Mutational analysis of a minibinder against a Hymenobacter STAS/SEC14 domain protein

The target is a STAS/SEC14 domain-containing protein from Hymenobacter, and the sequence used here may represent just one of its domains.

Target sequence: MSDKTTLTEPYGTIQLAPEVPSIVLTWTGFANSEQLRNLMDETLRQYIGETKRHKGPVGWIADLQGLGAVKQVDQEWLLTHWNPRAYVAGVRYIAFVEAESVFGKISGKQYVTNVAQSEEFTFHIRYVPTLAAAKAWLAEVLPITPTV

The site combines loops and helices. The target's loops supply T28, G29, F30 and N32, the stretch from G66 to A69, K71 and S101, while its helices supply S33, V73, V102, F103, G104 and I106. All structures and outcomes described here are computed, and none has been tested in the laboratory.

The binder is a 75-residue minibinder with this starting sequence: NARLLRDLLRALRVMKRAVRAAYRAGRYRPFLVTVRVLGREYTVESPPLRPGMTDSELDDAAYSMLHQVERLVAQ

Backbone model:
């Protein structure tokens, strides 16, 4: 029933959320470019493992509560390098939990806006205020979720 | 609000300049920077620098300091 933490860094954590099959990347402090990119890549590696285990779509939750400003070069890296690999890996449903800081909010909304302007990759994105809301949305939209 | 964002952007520019000035002078030890946000002063400490840092790594140092300022302002 509870989420399982698989990696903890000073700047972020990775958790598996089995009840709504999803991976949860939580930002908890400042990450420089190398740390950000490495954590994004490790989360994607674990996502791939979960898609093999669950035999179907797995949700992605980006919990941005502790996120700060993201440099433009890292925004570009996410859009041009990380996003294509995430799409190939099967990422389709992404929930964003809103950041607490001014620059975290700006960075998160900039990423969402940039993705929405892309014609190459279709992600289903929801921007929500809490982790509980992210899980509820994924429970409704993931194709393999049983209906009552 | 608009004033908070303006002050934080100015603080980031101050920090970017301070980091690069220290780097060019060969001063790699942590140093303090004081910035004003919404009429209050905040003092934050730089991470250590090192020889051979790229522009992106110097910006990382400034962004780390901006993150500290945002946390202090939120208190």
């Amino acid at each position: 029933m509870s989420d399982k933490t698989t990696l903890t860094e000073p700047y972020g954590t990775i958790q598996l959320a089995p009840e709504v099959p999803s991976i949860v990347l939580t930002w908890t402090g400042f990450a420089n470019s190398e740390q950000l990119r490495n954590l994004m890549d490790e989360t994607l590696r674990q996502y791939i493992g979960e898609t093999k285990r669950h035999k179907g779509p797995v949700g992605w939750i980006a919990d941005l509560q502790g996120l700060g400003a993201v440099k433009q070069v890292d925004q570009e890296w996410l859009l041009t390098h990380w996003n294509p690999r995430a799409y190939v890996a099967g990422v389709r449903y992404i929930a964003f939990v809103e950041a607490e800081s001014v620059f975290g909010k700006i960075s998160g909304k900039q990423y969402v806006t940039n993705v929405a302007q892309s014609e190459e990759f279709t992600f289903h994105i929801r921007y929500v205020p809490t982790l509980a809301a992210a899980k509820a949305w994924l429970a409704e939209v993931l194709p393999i979720t049983p209906t009552v | 609000n608009a004033r908070l964002l303006r002050d934080l952007l100015r603080a980031l520019r101050v920090m970017k300049r301070a980091v690069r000035a220290a780097y060019r002078a060969g001063r790699y030890r942590p140093f303090l920077v004081t910035v004003r946000v919404l009429g209050r002063e905040y003092t934050v400490e730089s991470p250590p620098l090192r020889p051979g840092m790229t522009d992106s790594e110097l910006d990382d140092a400034a962004y780390s300091m901006l993150h500290q300022v945002e946390r202090l302002v939120a208190q």

Its first helix lays L4 against target V102, and L5, L8 and L9 against target F103, with L5 also reaching I106. Its second helix crosses the site, presenting S56, D60, Y63, S64, L66, H67 and E70. Every mutation below is in the binder, and each variant is built on and compared with the current lead, which at the outset is the starting design.

The variant carrying D60S and S64E is far inferior by the score. Binder D60 normally packs against target N32, hydrogen bonds to the backbone of S33 and forms a salt bridge with K71. Serine retains only a hydrogen bond to K71, while the new E64 rests on target F30 as S64 did. Contacts gained by binder L8 with target V102 and by binder R71 with the target's T28 backbone do not compensate, and binder L5 leaves target I106. The loss of the aspartate's interactions is a plausible cause, although the two mutations cannot be separated.

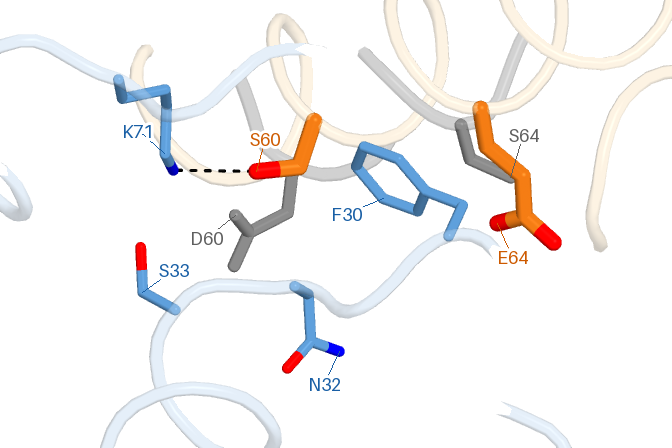
D60S and S64E near target F30, N32, S33 and K71, with old side chains in gray, new ones in orange and target residues in blue. Only one of the repeated predictions is pictured each time, with dashes for its possible hydrogen bonds; the discussion ignores those that don't recur across predictions.

Together, L8M, D59V, D60A and E70K are predicted to diminish binding greatly. The variant cannot be placed reliably on the target, so only the former contacts are informative. Binder L8 lies on target F103, D59 grazes K71, and D60 makes the polar contacts just described. Binder E70 hydrogen bonds to target S101 and the backbone of V102 and F103, and packs against F103. An acid suits the exposed backbone amides at the start of a helix, whereas lysine cannot accept their hydrogen bonds, but any of the four mutations may contribute.

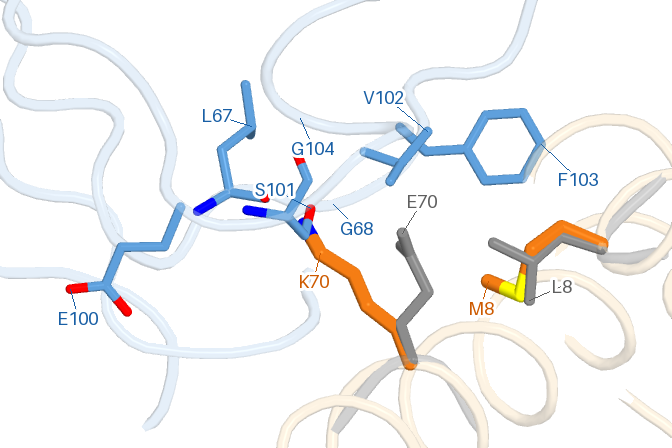
E70K and L8M overlaid on the earlier design's pose, near target S101, V102, F103 and G104.

Pairing D60Y with E70K is predicted to be strongly deleterious. Again no dependable binding mode emerges. The variant gives up both the acid facing target K71 and the acid facing target S101 to F103, so their individual importance remains open.

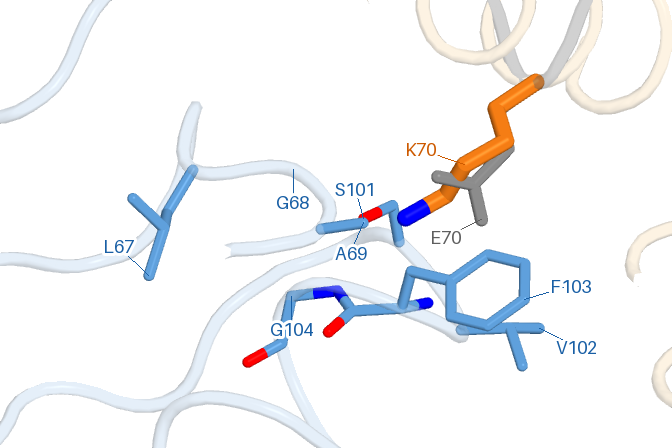
E70K superimposed on the earlier design's pose, beside target G68, A69 and S101 to G104.

E70S alone is far inferior by the score. The serine only brushes target F103 and makes none of the glutamate's hydrogen bonds to S101, V102 or F103. This isolates binder position 70 and suggests that a polar group is not sufficient: the side chain needs the reach, and probably the charge, to cap the target helix.

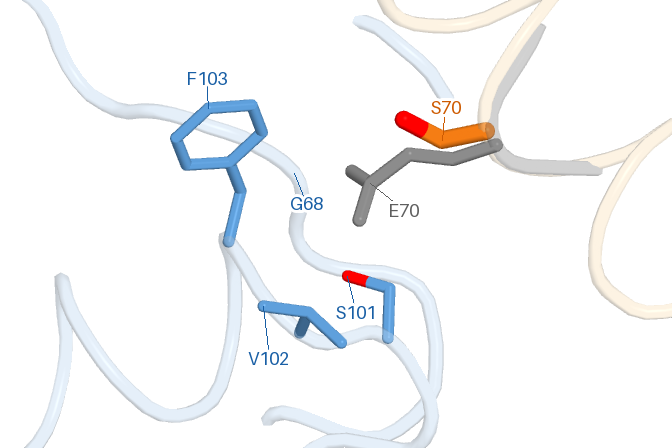
E70S with target G68, S101, V102 and F103.

The combination of L9K and S64N is predicted to boost binding, and it becomes the current lead. Binder K9, in the first helix, has only marginal contact with target F103, where leucine packed against it. Binder N64, in the second, sits on target F30 just as serine did. The contacts do not explain the gain, and neither mutation can be credited separately.

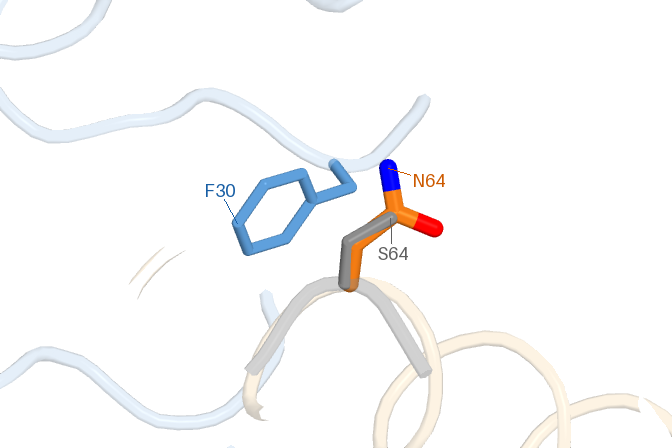
S64N next to target F30.

S56Q with Y63K is predicted to diminish binding sharply. The model finds no convincing arrangement for the complex. In the current lead, binder S56 hydrogen bonds to target K71, while Y63 packs among target F30, A69 and K71. Lysine removes a broad aromatic surface and puts a positive charge near the target's own lysine, which is a likely liability, though S56Q may share the responsibility.

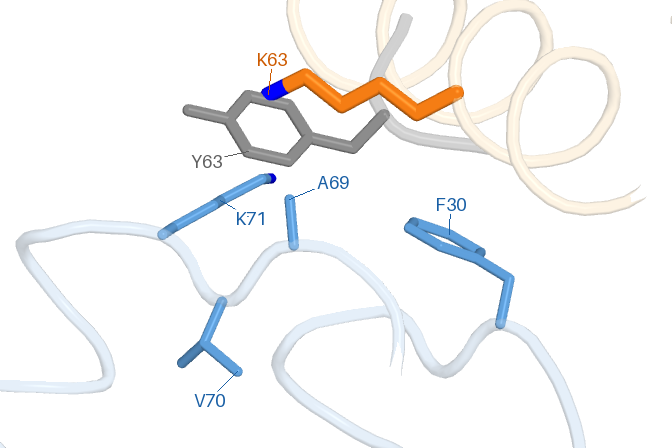
Y63K among target F30, A69, V70 and K71.

The single mutation D60H is predicted to be highly deleterious. Its position on the target is left uncertain. Histidine is bulkier than aspartate and lacks its negative charge, so it cannot reproduce the salt bridge to target K71 and may fit poorly beside N32 and the S33 backbone. Binder position 60 therefore matters in its own right.

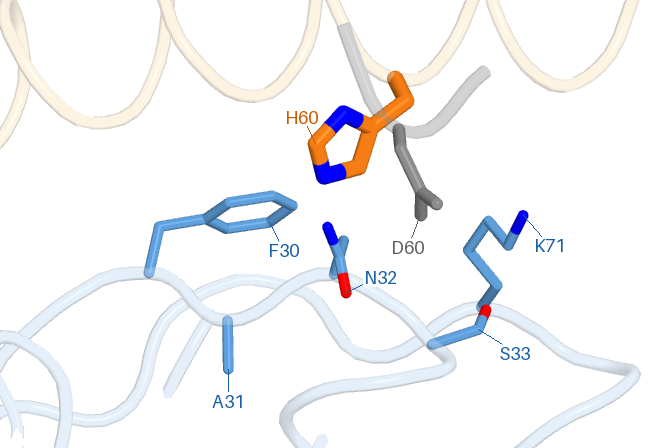
D60H alongside target F30, N32, S33 and K71.

D59E and L66I together are predicted to be roughly neutral, and are not carried forward. Binder E59 now packs against target K71, which aspartate scarcely reached, and I66 covers target F103 as leucine did. In the first helix, K9 gains contact with F103, while L5 loses both F103 and I106. These shifts may offset one another, or they may simply be tolerated.

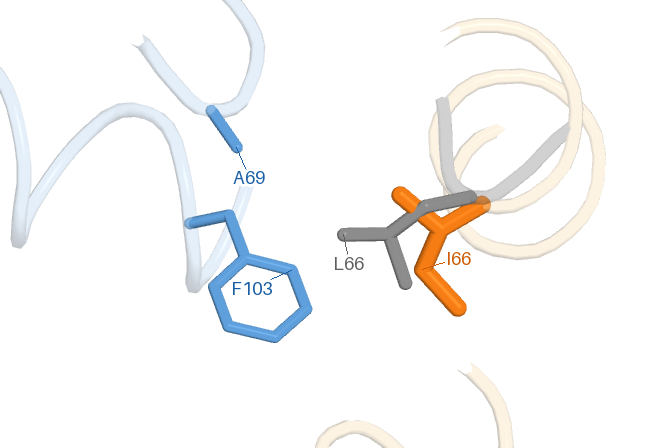
L66I with target A69 and F103.

On its own, E70R is far inferior by the score. No trustworthy pose is obtained. Arginine has ample length, but it is a positively charged hydrogen bond donor, poorly matched to the backbone amides of target V102 and F103. Taken with E70S, this suggests that both the reach and the acidic tip of glutamate count.

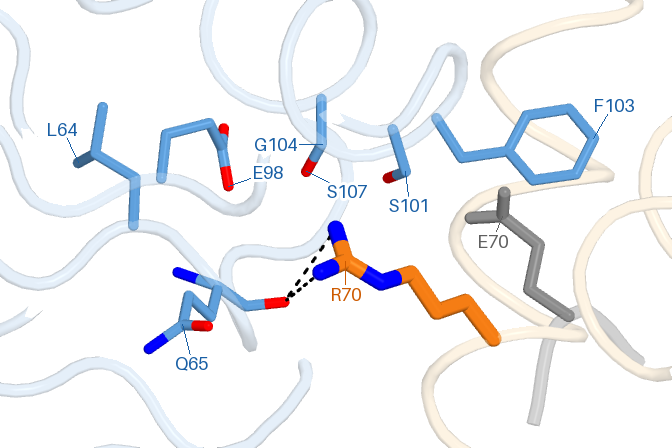
E70R near target Q65, E98, S101, F103 and G104.

D60E combined with H67N is predicted to diminish binding severely. The prediction does not settle on a clear complex. Glutamate preserves the charge of binder D60 but extends it, possibly too far to engage target S33 and K71 at once. Asparagine removes the ring with which binder H67 packs on target G29 and F30, and may disturb its hydrogen bond to the G66 backbone. Either change could account for the result.

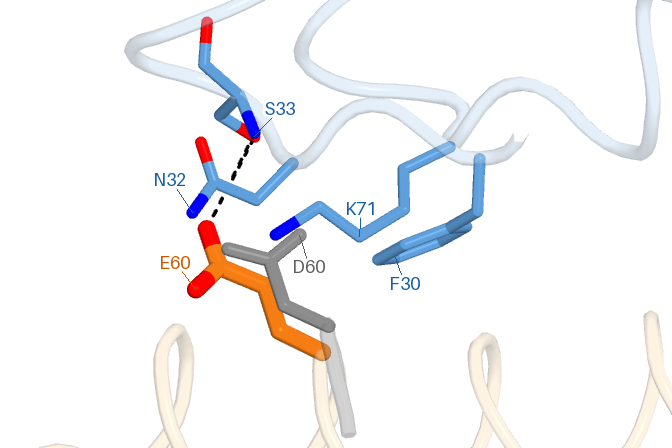
D60E beside target F30, N32, S33 and K71.

The single mutation H67Y is superior by the score and joins L9K and S64N in the current lead. Tyrosine keeps the packing against target G29 and F30 and the hydrogen bond to the G66 backbone, and it extends the packing to G68. Because glycines have no side chains, these loops leave their backbone exposed, and a larger flat ring with a polar tip probably covers that surface more fully.

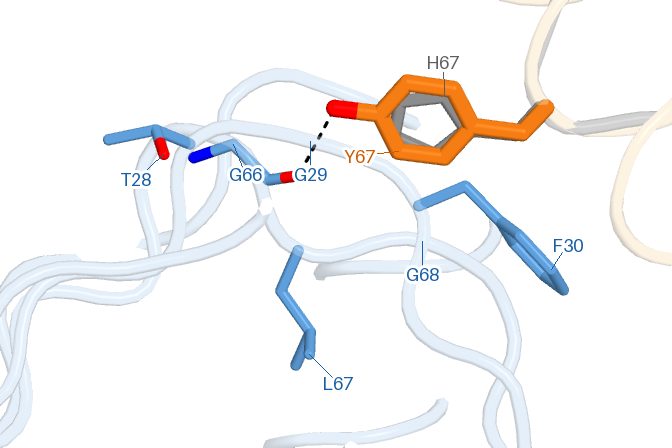
H67Y with target T28, G29, F30, G66, L67 and G68.

A variant with L8E, D60E, L66V and E70Q is predicted to be strongly deleterious. The binder adopts a different pose. Its E8 and V66 still meet target F103, but E60 loses the contacts with N32, S33 and K71 and only skims Q72. Binder Q70 gives up the hydrogen bonds to target S101, V102 and F103, bonding instead to the A69 backbone and packing against F30, G68 and F103. Even conservative replacements of the two acids may fail to hold the binder in register, although the changes at positions 8 and 66 confound this reading.

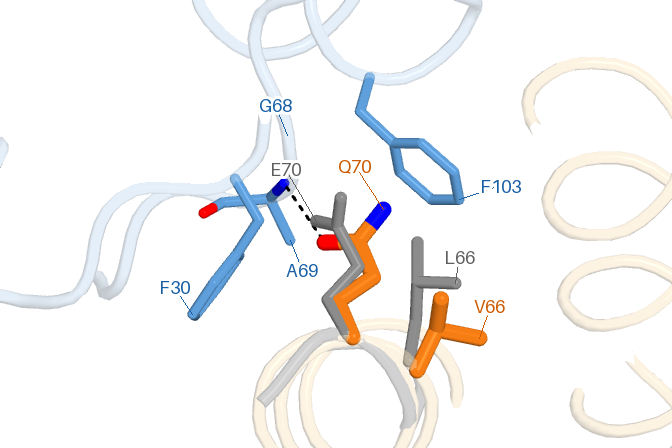
E70Q and L66V, with the old binder laid onto the new pose, near target F30, G68, A69 and F103.

The set L5A, K9M, Y67R and E70K is far inferior by the score. Its placement is too uncertain for new contacts to be assigned. Alanine shortens binder L5, which lay on target F103 and I106, and methionine replaces a lysine that hardly touched F103. Arginine removes the ring from the target's glycine-rich loops. Reversing the charge at binder position 70 could be sufficient, given E70R, so little can be concluded about the other mutations.

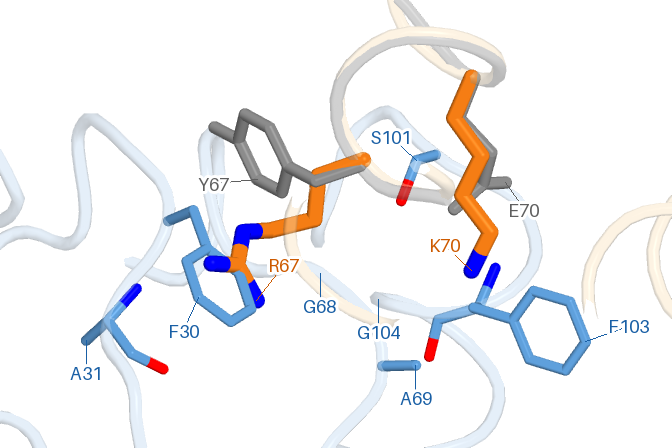
Y67R and E70K overlaid on the earlier design's pose, near target F30, G68, A69, S101 and F103.

N64I by itself is predicted to diminish binding greatly. Isoleucine makes only glancing contact with target F30, against which asparagine packed. Binder D60 moves onto F30 and loses N32 and the S33 backbone, and the backbone of binder S56 no longer bonds to target K71. New contacts from binder L8 to target V102 and from binder Y67 to the target's T28 backbone do not make up for this. The branched side chain appears to unsettle the neighbouring polar interactions, so a nearby phenylalanine does not guarantee that a hydrophobic residue will help.

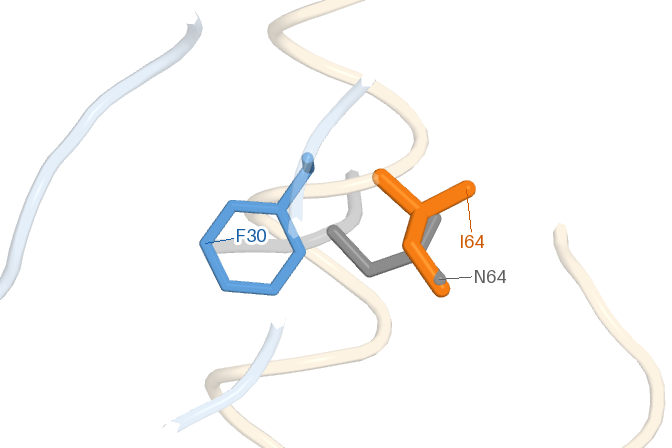
N64I next to target F30.

Introducing L5I, L8M, D60N and N64F is predicted to be highly deleterious. Much of the interface survives: binder I5 exchanges target F103 for V102 and keeps I106, M8 stays on F103, and F64 stays on F30. Binder N60 still packs against target N32 and hydrogen bonds to S33 and K71, but it cannot form a salt bridge. The missing charge may matter, as may the bulk at position 64, and this variant does not distinguish them.

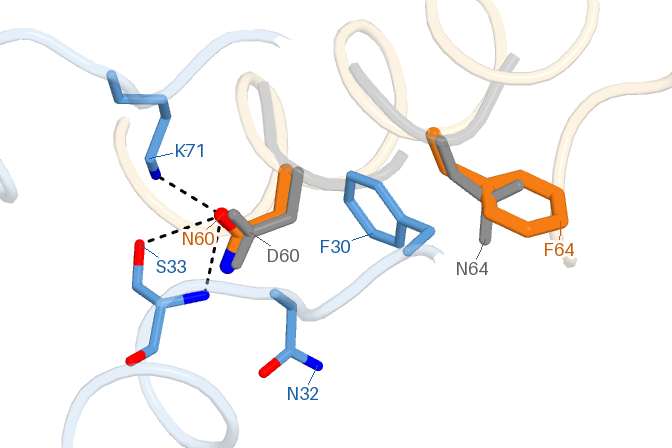
D60N and N64F with target F30, N32, S33 and K71.

L8P with D60N is far inferior by the score. Binder N60 retains target N32 and a hydrogen bond to K71, without the salt bridge or the bond to the S33 backbone. Binder P8 still touches target F103, but L4 loses V102, L5 loses F103, and E70 loses its bond to the V102 backbone. Proline may distort the first helix, so both ends of the interface could be affected.

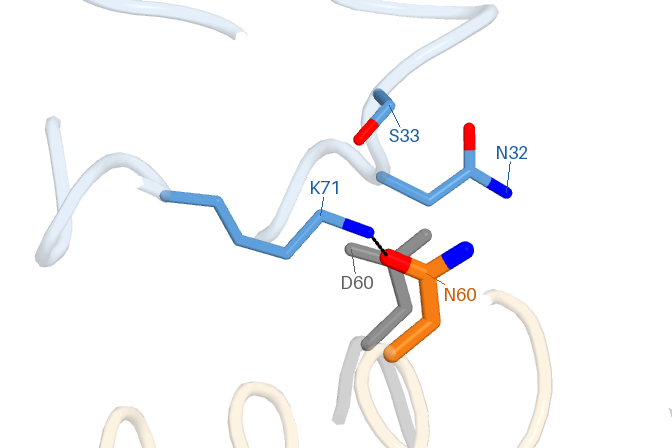
D60N beside target N32, S33 and K71.

The mutations L5F, S56N, L66F and E70W are jointly predicted to diminish binding severely. The variant has no well-defined position on the target. Binder positions 5, 66 and 70 all contacted target F103 and now all carry aromatic rings, which may crowd it, and tryptophan cannot cap the target helix as glutamate does. Any effect of S56N, at the position facing target K71, is obscured.

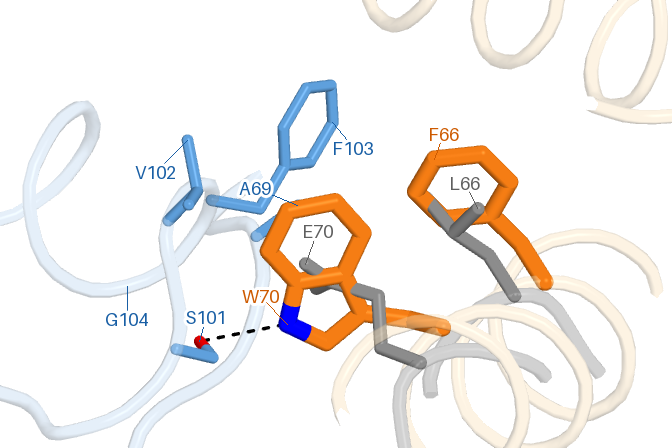
E70W and L66F near target A69 and S101 to G104.

M65L is predicted to be essentially neutral, and the current lead is retained. Neither methionine nor leucine at this position in the binder's second helix makes persistent contact with the target, consistent with a conservative exchange away from the interface.

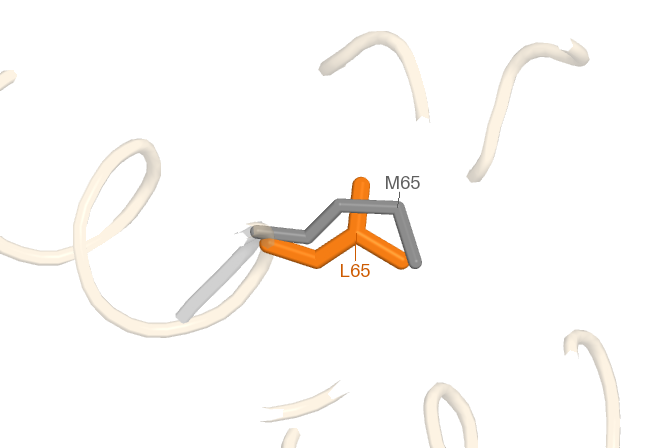
M65L, with no target residue close enough to be drawn.

The combination of S56N, E57Q, L66M and V69L is predicted to be beneficial and becomes the current lead. Binder N56 hydrogen bonds to both target S33 and K71, where serine engaged only K71, although the bond from the binder's backbone is lost. Binder M66 maintains the packing on target F103, and positions 57 and 69 make no lasting target contact before or after. In the first helix, L8 gains target V102 and K9 settles against F103. The added polar link and fuller packing are both plausible contributors, but no mutation is isolated.

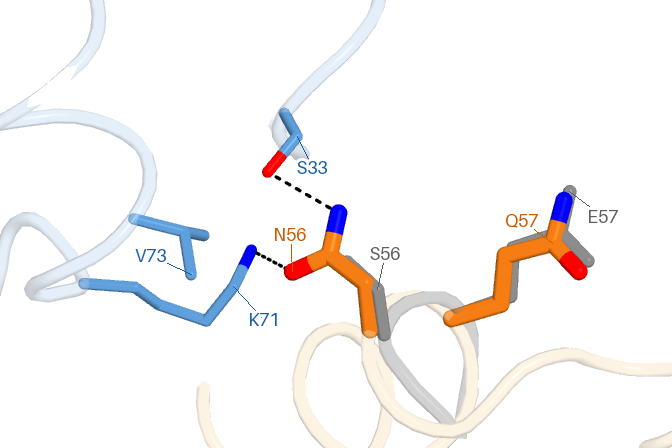
S56N and E57Q near target S33, K71 and V73.

This variant is the best design overall. It carries L9K, S56N, E57Q, S64N, L66M, H67Y and V69L, is far superior to the starting design by the score, and has a confidently predicted interface.

Final sequence: NARLLRDLKRALRVMKRAVRAAYRAGRYRPFLVTVRVLGREYTVESPPLRPGMTDNQLDDAAYNMMYQLERLVAQ

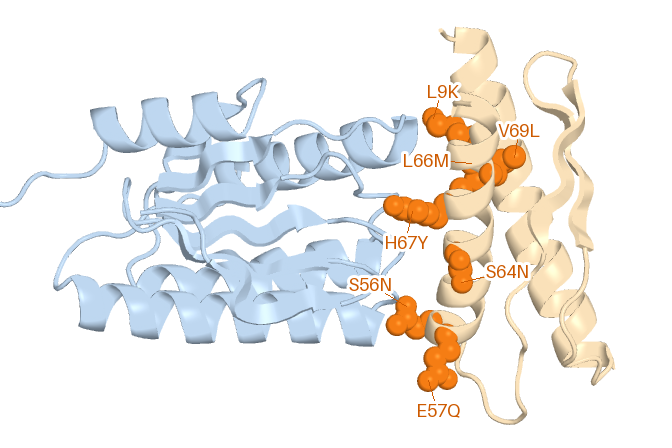
The whole final complex, with the target in pale blue, the binder in pale orange and side chains that differ from the start as orange spheres.

For this target, the predictions favor a binder helix anchored by two acids. A short aspartate at binder position 60 links the target's S33 backbone and K71, and a glutamate at position 70 caps the target helix at S101, V102 and F103. Every variant that replaces either is far inferior by the score, although only D60H, E70S and E70R show this in isolation.

Between the acids, the predictions favor tyrosine at binder position 67 over target G29, F30, G66 and G68, and, on less direct evidence, tyrosine at 63 among F30, A69 and K71. Small polar residues suit binder position 64 beside target F30 and position 56 beside S33 and K71, with asparagine at both in the best design. Target V102 and F103 are covered by binder L4, L8 and an aliphatic residue at 66, where leucine, isoleucine and methionine all appear acceptable, while position 9 tolerates lysine. The changes to avoid are removing or reversing either anchoring charge and placing isoleucine at 64. Lysine at 63, proline in the first helix and several large rings around target F103 are also suspect, but each appears only alongside other mutations.